The binder covers a mostly helical face of a DUF2019 domain-containing protein from Aurantimonas sp. CSK15Z-1, where exposed hydrophobic side chains lie among charged, largely acidic ones. It is an 88-residue minibinder that meets this face with its second, third and fourth helices and its C-terminus.

Target sequence: MKVPSLTNLSVEEILAIYVDAGVKQHDAIMVDRIGTFNRLCDILIAVEAELKGRPGDQRTAFLTLFDHSNWQVKLNAARAAAAVAPDHARQMLQEIRASQLEPQAADAGMFIRAMEDGILTPT

Starting binder sequence: DIFERFRAKADKYRERLERGDFDPKELRKARRPVRFFLFVYRRLLREVKDPEEREEIIDEMEYFARVLAKASERSGEPSSDFFRFLFQ

Structure prediction before any mutation:
């Protein structure tokens, strides 16, 4: 699996990669492309790790994606921001859950309940 | 029915995890099968129109998370690291 090199990219360029991966992730579910879905998950993880590792932890940049029109992009961003902006992330996840747009609503509910139950502590 | 067979397989896998048959190394290998089951549940949720059936599928997905958490605790694996992989 190939993840793009991120170290020389601006935060804006990295967010564009993250958005593109989220949109494609949404489409991969629709066309039953689990291999593509898994590769896109690896890209999401790499982006999150890169921004976390930058001085000051740049994951607050994910908050700018909470206004995106694609619900998978919103979901990805909310989960990625949970450690650095827990109240904003929880609010966004609750909005996604309340939307009843599947599968994003179910995924948001799972994340919220995992945090409430103590099984998931974002760091 | 393909979806009925899928749900039966998923239920069997949850049962194995619940029994604690996995050692820590085998539990880490469960990440990929569980991601596969969750992927198929996500597809099913987009196709199902009946609100009661949708709730059942959501309950099954969430039960996976609880069973995995319990199995992780029994094996000594940090549950947060295990779930990071699943929520992407």
């Amino acid at each position: 699996m190939k993840v793009p090199s991120l170290t020389n990219l601006s935060v804006e360029e990295i967010l564009a990669i993250y958005v593109d991966a989220g949109v494609k992730q949404h489409d991969a579910i629709m066309v039953d492309r689990i291999g593509t879905f898994n590769r896109l998950c690896d890209i999401l993880i790499a982006v999150e790790a890169e921004l976390k590792g930058r001085p000051g932890d740049q994951r607050t940049a994910f908050l700018t994606l909470f206004d995106h029109s694609n619900w998978q992009v919103k979901l990805n961003a909310a989960r990625a921001a949970a450690a650095v902006a827990p109240d904003h992330a929880r609010q966004m996840l609750q909005e996604i859950r309340a939307s009843q747009l599947e599968p994003q609503a179910a995924d948001a509910g799972m994340f919220i309940r995992a945090m409430e139950d103590g099984i998931l502590t974002p760091t | 029915d393909i979806f009925e067979r899928f749900r039966a397989k998923a239920d069997k896998y949850r049962e194995r995890l619940e029994r604690g048959d996995f050692d820590p190394k085998e539990l880490r290998k469960a990440r990929r099968p569980v991601r596969f089951f969750l992927f198929v549940y996500r597809r099913l949720l987009r196709e199902v129109k009946d609100p009661e059936e949708r709730e059942e599928i959501i309950d099954e997905m969430e039960y996976f998370a609880r069973v995995l958490a319990k199995a992780s605790e029994r094996s000594g694996e940090p549950s947060s690291d295990f779930f990071r992989f699943l929520f992407q």

All structures here are computed, and every verdict on binding is a prediction from the modeled interface, not a measurement. Each mutant is built from and compared with the template, the best design up to that point. Substitutions always refer to the binder.

Phe87Gly + Gln88Arg is predicted to impair binding severely. Phe87 lies against target Met110 and makes a backbone hydrogen bond to target Arg79, and glycine keeps neither contact. Arg88 leaves the glutamine's site at target Cys41, Ile45 and Glu48 to pair with Asp42. Removing the ring may leave the tail unanchored.

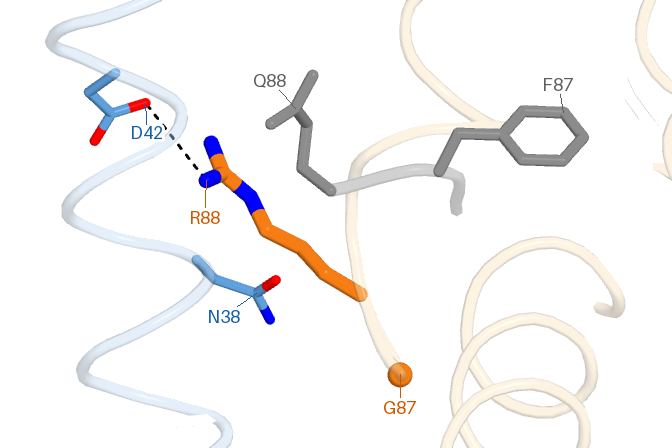
Phe87Gly + Gln88Arg near target Asn38 and Asp42, with the old binder laid onto the new pose; close-ups show old side chains in gray, new ones in orange and target residues in blue. Only one of the repeated predictions is pictured each time, with dashes for its possible hydrogen bonds; the text counts only contacts that most of the models share.

With Arg35Pro + Phe39Val + Ser79Leu + Phe87Asn, predicted affinity is far lower, and no reliable bound arrangement emerges. In the template, Phe39 sits among target Ala28, Ile29, Asp32, Ile34 and Phe37. Shrinking it, putting proline in its helix and making position 87 polar could each be damaging.

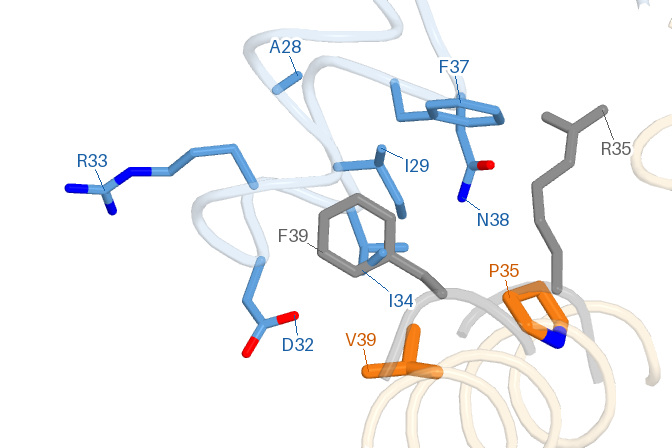
Arg35Pro + Phe39Val with target Ile29, Ile34 and Phe37.

Arg42Gln + Ser79Met + Ser80Tyr + Phe83Tyr is far inferior by the score, and its placement is also uncertain. Glutamine cannot reproduce Arg42's salt bridge to target Asp107. Bulky residues also replace two serines that hydrogen-bond to the backbone of target Ile119 and Thr121, possibly crowding that loop.

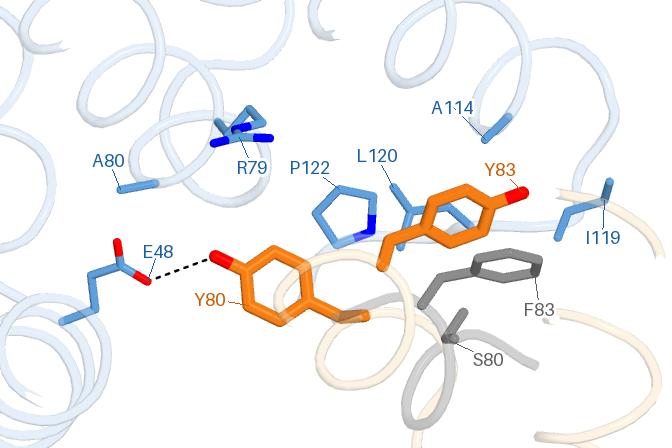
Ser80Tyr + Phe83Tyr with target Ala114, Ile119 and Leu120.

Asp11Ser + Phe83Tyr + Arg84Ser + Gln88Arg is predicted to strengthen binding and becomes the template. Tyr83 keeps the phenylalanine's contacts with target Ile119 and Leu120 and adds Ala114. With Phe87 present, Arg88 stays along target Cys41 and Ile45, turning the hydrogen bond to Glu48 into a salt bridge. The new serines make little or no contact, so positions 83 and 88 are the likelier contributors.

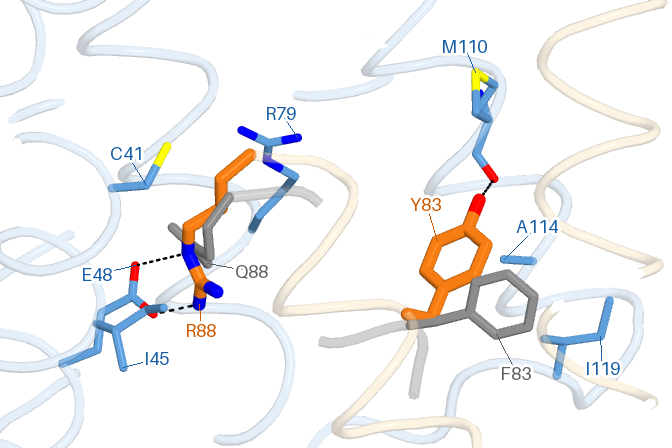
Phe83Tyr + Gln88Arg with target Ile45, Glu48, Ala114 and Ile119.

Phe36Lys + Arg54Lys is expected to enhance affinity, and both substitutions carry forward. Position 36 only grazes target Ile34 as either residue, so the ring seems dispensable. Lys54 forms a salt bridge to target Glu102 that the template lacks. Arg54 makes that same bridge in the starting design, however, so the contacts explain the gain only weakly.

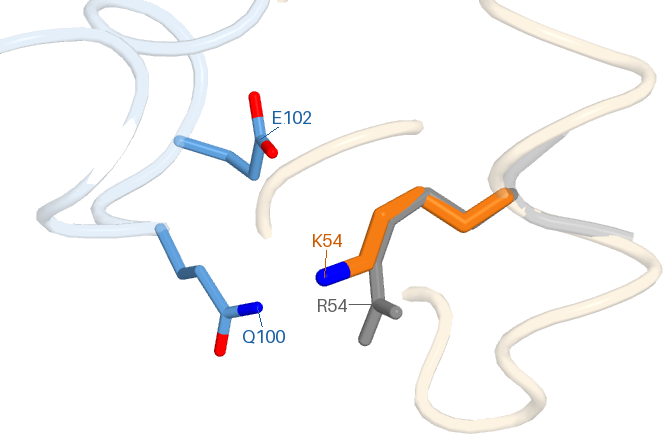
Arg54Lys with target Gln100 and Glu102.

Arg32Leu + Leu45Asn is predicted to weaken binding sharply, leaving no trustworthy model of the complex. The template's Arg32 hydrogen-bonds to target Asn38 and pairs with Asp42, which leucine cannot do. Leu45 rests on target Glu102 and Pro103, and asparagine offers less nonpolar surface there.

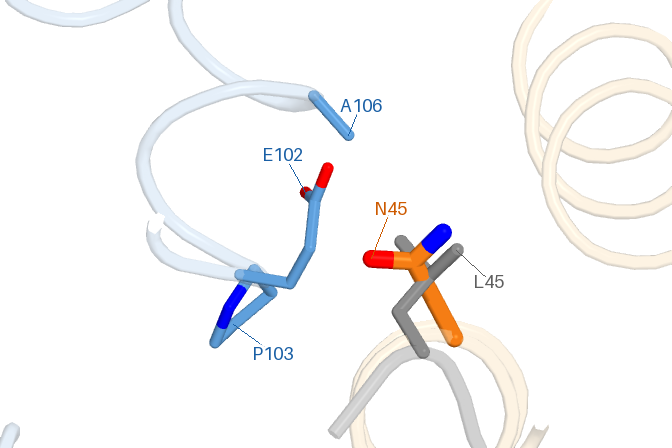
Leu45Asn with target Glu102, Pro103 and Ala106.

Predicted affinity is lower for Lys36Arg + Phe39Asp. Asp39 gains a hydrogen bond to target Asn38, but of the ring's partners it keeps only Ile34. Arg36 has no stable contact, and binder Arg32 loses target Asn38 and Asp42. A small carboxylate appears a poor exchange for a ring covering this largely hydrophobic patch.

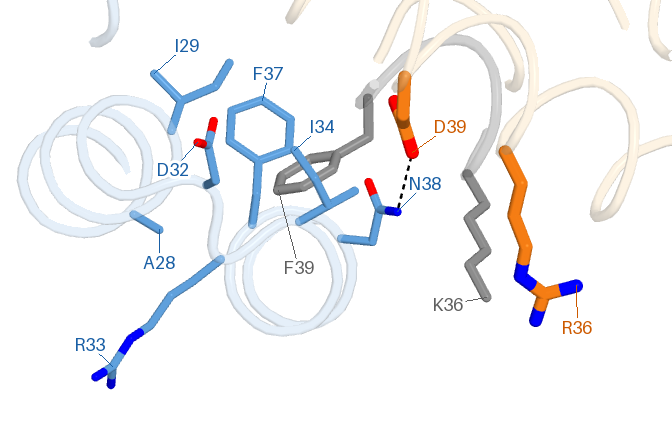
Lys36Arg + Phe39Asp with target Ile29, Ile34, Phe37 and Asn38.

Phe39Leu + Arg66Ala is expected to reduce affinity greatly. Leu39 still reaches target Ile34 and Phe37 but misses Ala28, Ile29 and Asp32, and binder Arg43 loses its hydrogen bond to the target Ile29 backbone. Ala66 only brushes target Ile119, where the arginine rests. Hydrophobicity alone may not suffice at position 39, though the truncation at 66 could share the blame.

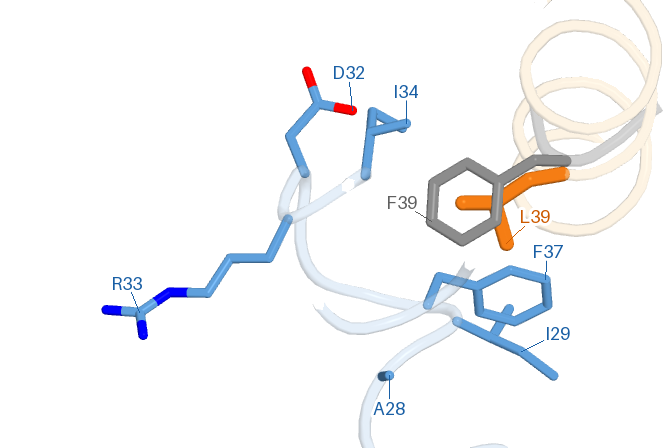
Phe39Leu with target Ala28, Ile29, Asp32, Ile34 and Phe37.

Ser11Glu + Glu62Asp + Ser84Ala + Phe87Gly is inferior by the score. Asp62, one methylene shorter than glutamate, stays on target Met110 but loses the salt bridge to Arg113. Gly87 retains the backbone hydrogen bond to target Arg79 but gives up Met110. Contacts at positions 11 and 84 are unchanged, which points toward the two shortened side chains.

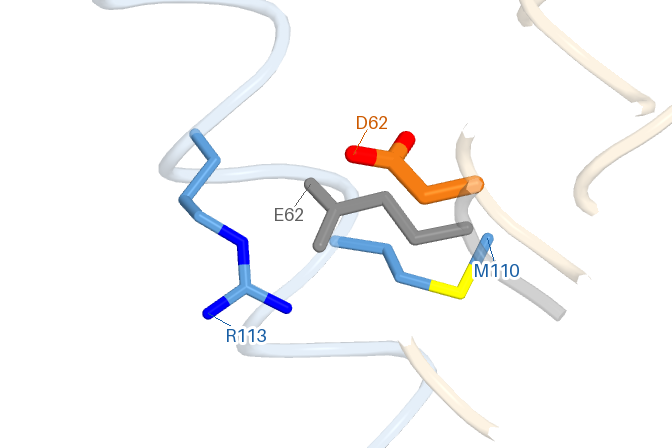
Glu62Asp with target Met110 and Arg113.

Arg35Gly + Ser79Glu is predicted to impair binding. Arg35 lies across target Phe37 and Cys41 and hydrogen-bonds to Asn38, whereas glycine merely skims Ile34 and may loosen the helix. Nearby binder Arg32 loses its partners too. Glu79 does not replace the serine's hydrogen bond to the target Ile119 backbone.

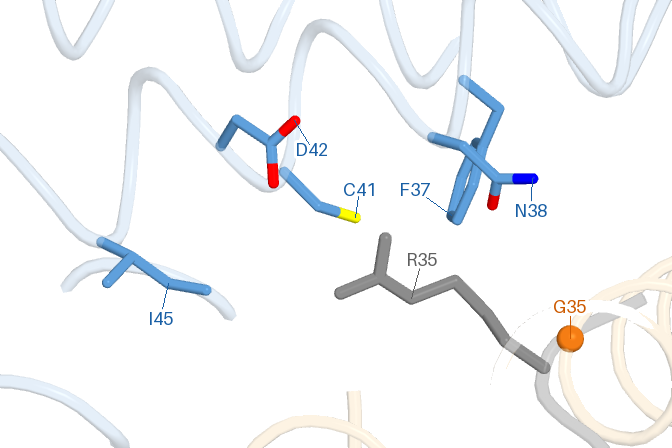
Arg35Gly with target Phe37, Asn38 and Cys41.

For Lys36Arg + Phe39Leu + Arg46Asp + Tyr83Phe, predicted affinity is much lower, and the binder cannot be placed with confidence. The ring at 39 is removed again, and position 83 loses its hydroxyl. Replacing Arg46, which lies on target Met30 and Pro103, with aspartate may also bring negative charge too near target Glu102.

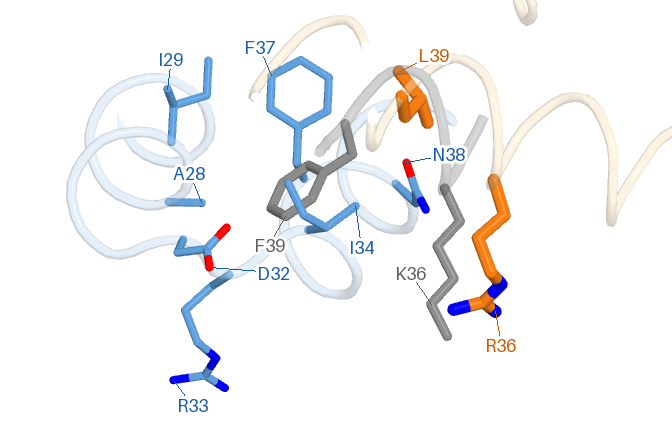
Lys36Arg + Phe39Leu with target Ile29, Ile34 and Phe37.

Ala69Gln + Phe87His is predicted to weaken binding. Gln69 adds a hydrogen bond to the target Ile119 backbone, and His87 keeps target Arg79 and Met110 while adding Phe111. Those gains do not explain the outcome. A polar imidazole may be costly to bury there, and binder Arg32 and Arg35 also rearrange, losing target Asn38 and Phe37 respectively.

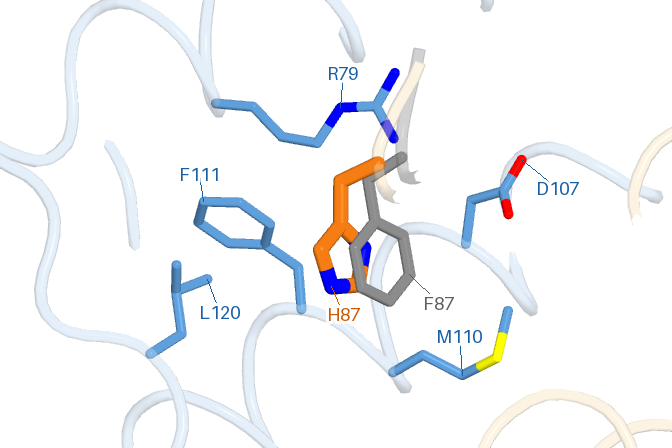
Phe87His with target Arg79, Met110 and Phe111.

Lys54Arg + Phe87Leu is predicted to improve binding and becomes the template. Leu87 keeps the backbone hydrogen bond to target Arg79 and extends its packing from Met110 to Phe111. Histidine reaches the same residues, so leucine's nonpolar character plausibly matters. The restored Arg54 touches target Glu102 without a salt bridge, making Leu87 the likelier source of the gain, although it is not tested alone.

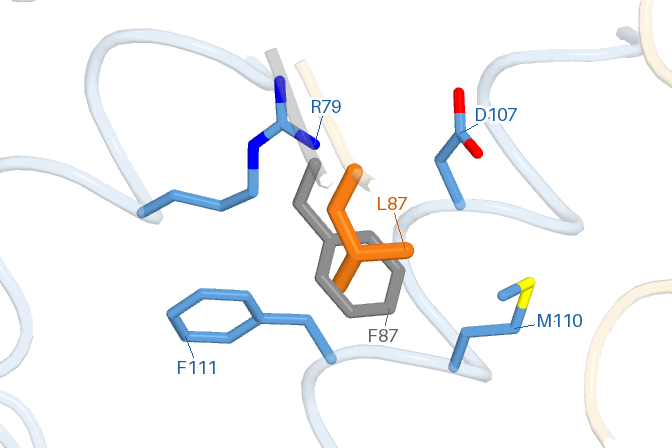
Phe87Leu with target Arg79, Asp107, Met110 and Phe111.

Arg46Phe + Arg54Met is expected to reduce affinity. Position 46 moves from target Pro103 to Met30, while Met54 remains against target Glu102. Little packing is lost overall, so the cost may lie in removing two positive charges beside an acidic part of the target.

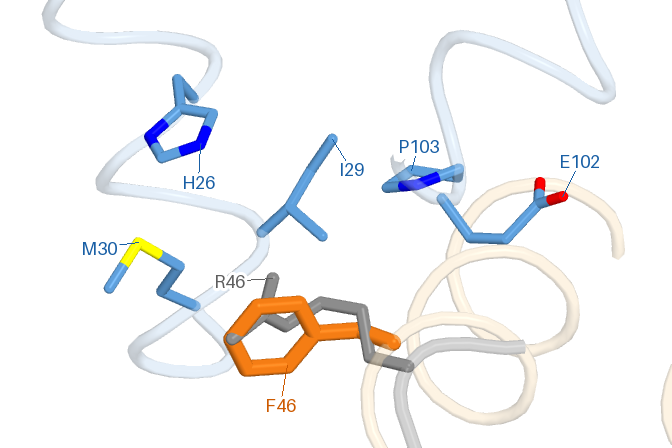
Arg46Phe with target Met30, Glu102 and Pro103.

Arg32Lys + Glu62Asp + Ser79Glu + Ser80Glu is predicted to impair binding heavily. Lys32 holds neither target Asn38 nor Asp42 despite keeping the charge. Both new glutamates lack stable contacts, and Ser80's hydrogen bond to the target Thr121 backbone disappears. Asp62 does bridge to target Arg113 here, so aspartate is not simply too short, and the other losses probably matter more.

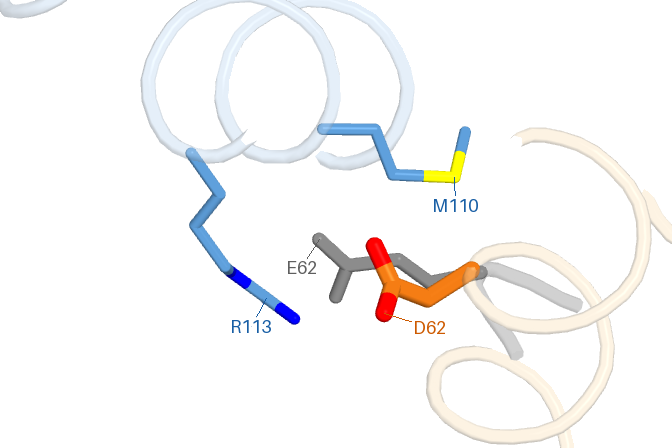
Glu62Asp with target Met110 and Arg113.

Predicted affinity is far lower with Arg35Glu + Ile58Leu. Leu58 touches target Ala106 just as isoleucine does. Glu35 keeps the hydrogen bond to target Asn38 but loses Cys41, while binder Arg32 leaves target Asp42 and binder Glu62 leaves target Met110. Reversing a charge near target Asp42 is the more likely cause.

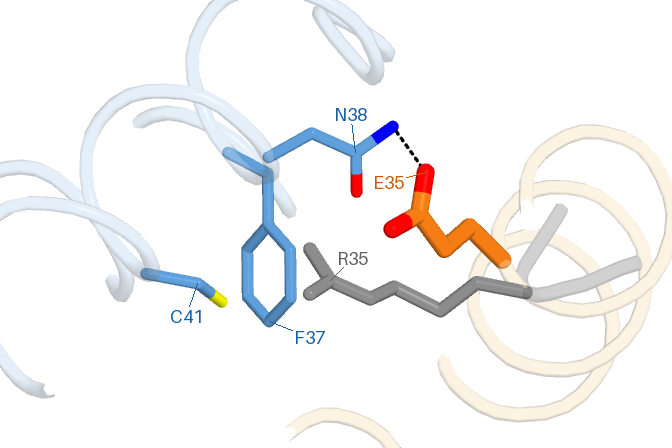
Arg35Glu with target Phe37, Asn38 and Cys41.

Arg32Thr + Arg42Tyr is inferior by the score. Thr32 gives up the salt bridge to target Asp42, though binder Arg31 takes it over. Tyr42 adds target Ile29 and relieves the arginine's close approach to the like-charged target Arg79, but trades the Asp107 salt bridge for a hydrogen bond. Binder Arg43 also loses target Ile29. The added packing apparently fails to repay these losses.

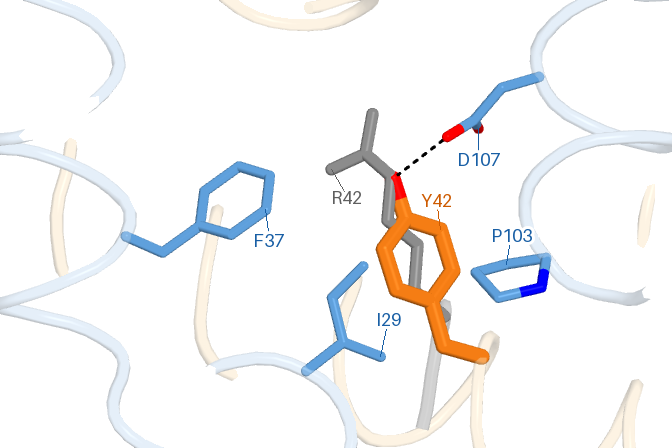
Arg42Tyr with target Ile29, Pro103 and Asp107.

Lys36Gln + Arg46Gln + Met61Leu + Arg66Gln is expected to reduce affinity substantially. Packing largely survives, with Gln36 on target Ile34, Gln46 on Ile29 and Pro103, and Leu61 on Met110. Gln66, however, loses the salt bridge to target Asp117 and most of its hold on Ile119. Three positive charges vanish together, which probably suits this acidic face poorly.

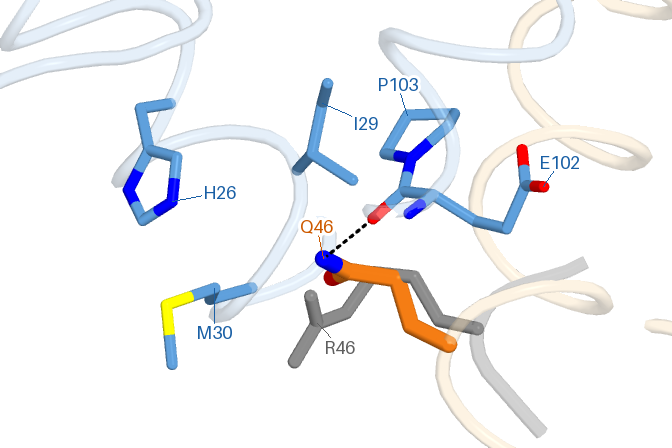
Arg46Gln with target Ile29, Glu102 and Pro103.

Leu87Phe + Arg88Gln, which restores the starting tail, is predicted to weaken binding. Phe87 keeps target Met110 but leans toward Arg79 and Asp107 instead of Phe111. Gln88 retains target Gln25, Cys41 and Ile45 but loses the salt bridge to Glu48. This supports Leu87 and Arg88 as a pair without separating their contributions.

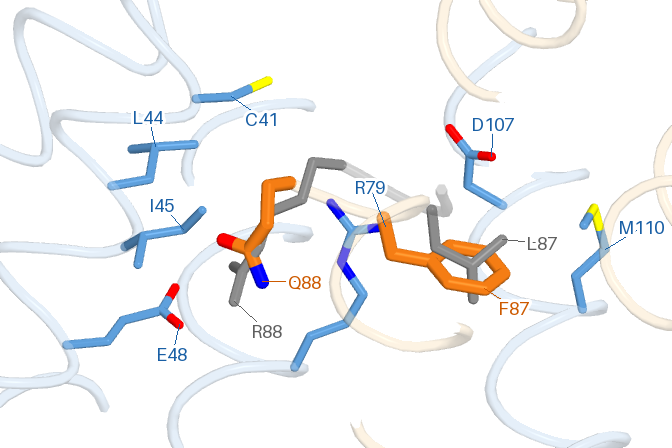
Leu87Phe + Arg88Gln with target Ile45, Glu48, Arg79 and Met110.

The best design is the template produced by Lys54Arg + Phe87Leu. Relative to the start, it carries Asp11Ser + Phe36Lys + Phe83Tyr + Arg84Ser + Phe87Leu + Gln88Arg, with position 54 back at arginine. Its predicted affinity is far higher, and its interface is modeled with confidence.

Final binder sequence: DIFERFRAKASKYRERLERGDFDPKELRKARRPVRKFLFVYRRLLREVKDPEEREEIIDEMEYFARVLAKASERSGEPSSDFYSFLLR

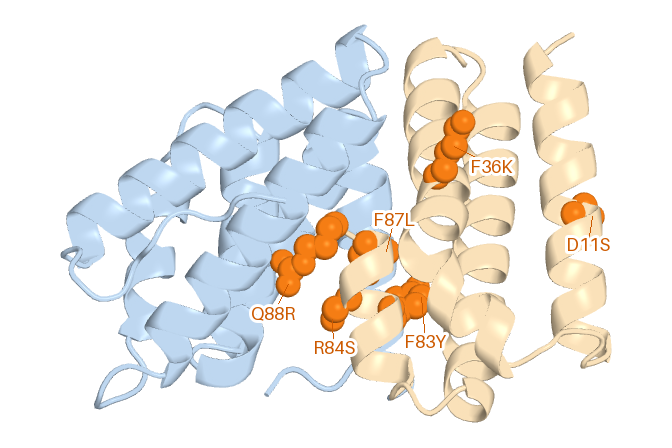
The final complex, with the target in pale blue, the binder in pale orange and side chains that differ from the start as orange spheres.

The predictions favor a binder with hydrophobic anchors bordered by well-placed charges, although every mutant combines substitutions, so single-position preferences remain inferences. The favored anchors are phenylalanine at 39 on the target patch around Ile29, Ile34 and Phe37, tyrosine at 83 on target Ala114, Ile119 and Leu120, and leucine at 87 on target Met110 and Phe111. Binder Ile58 and Met61 add nonpolar cover on target Ala106 and Met110.

Around these, the models favor arginines at 32, 42, 43, 66 and 88, facing target Asp42, Asp107, Asp32, Asp117 and Glu48 respectively. They also favor Arg35 by target Asn38, Arg46 by target Pro103, a positive residue at 54 by target Glu102, and Glu62 opposite target Arg113. Small serines at 79 and 80 suit the target's C-terminal loop. The changes to avoid, by these predictions, are shrinking Phe39, putting glycine or a polar residue at 87, replacing those serines with bulky or acidic residues, and neutralizing or reversing the positive charges facing the target.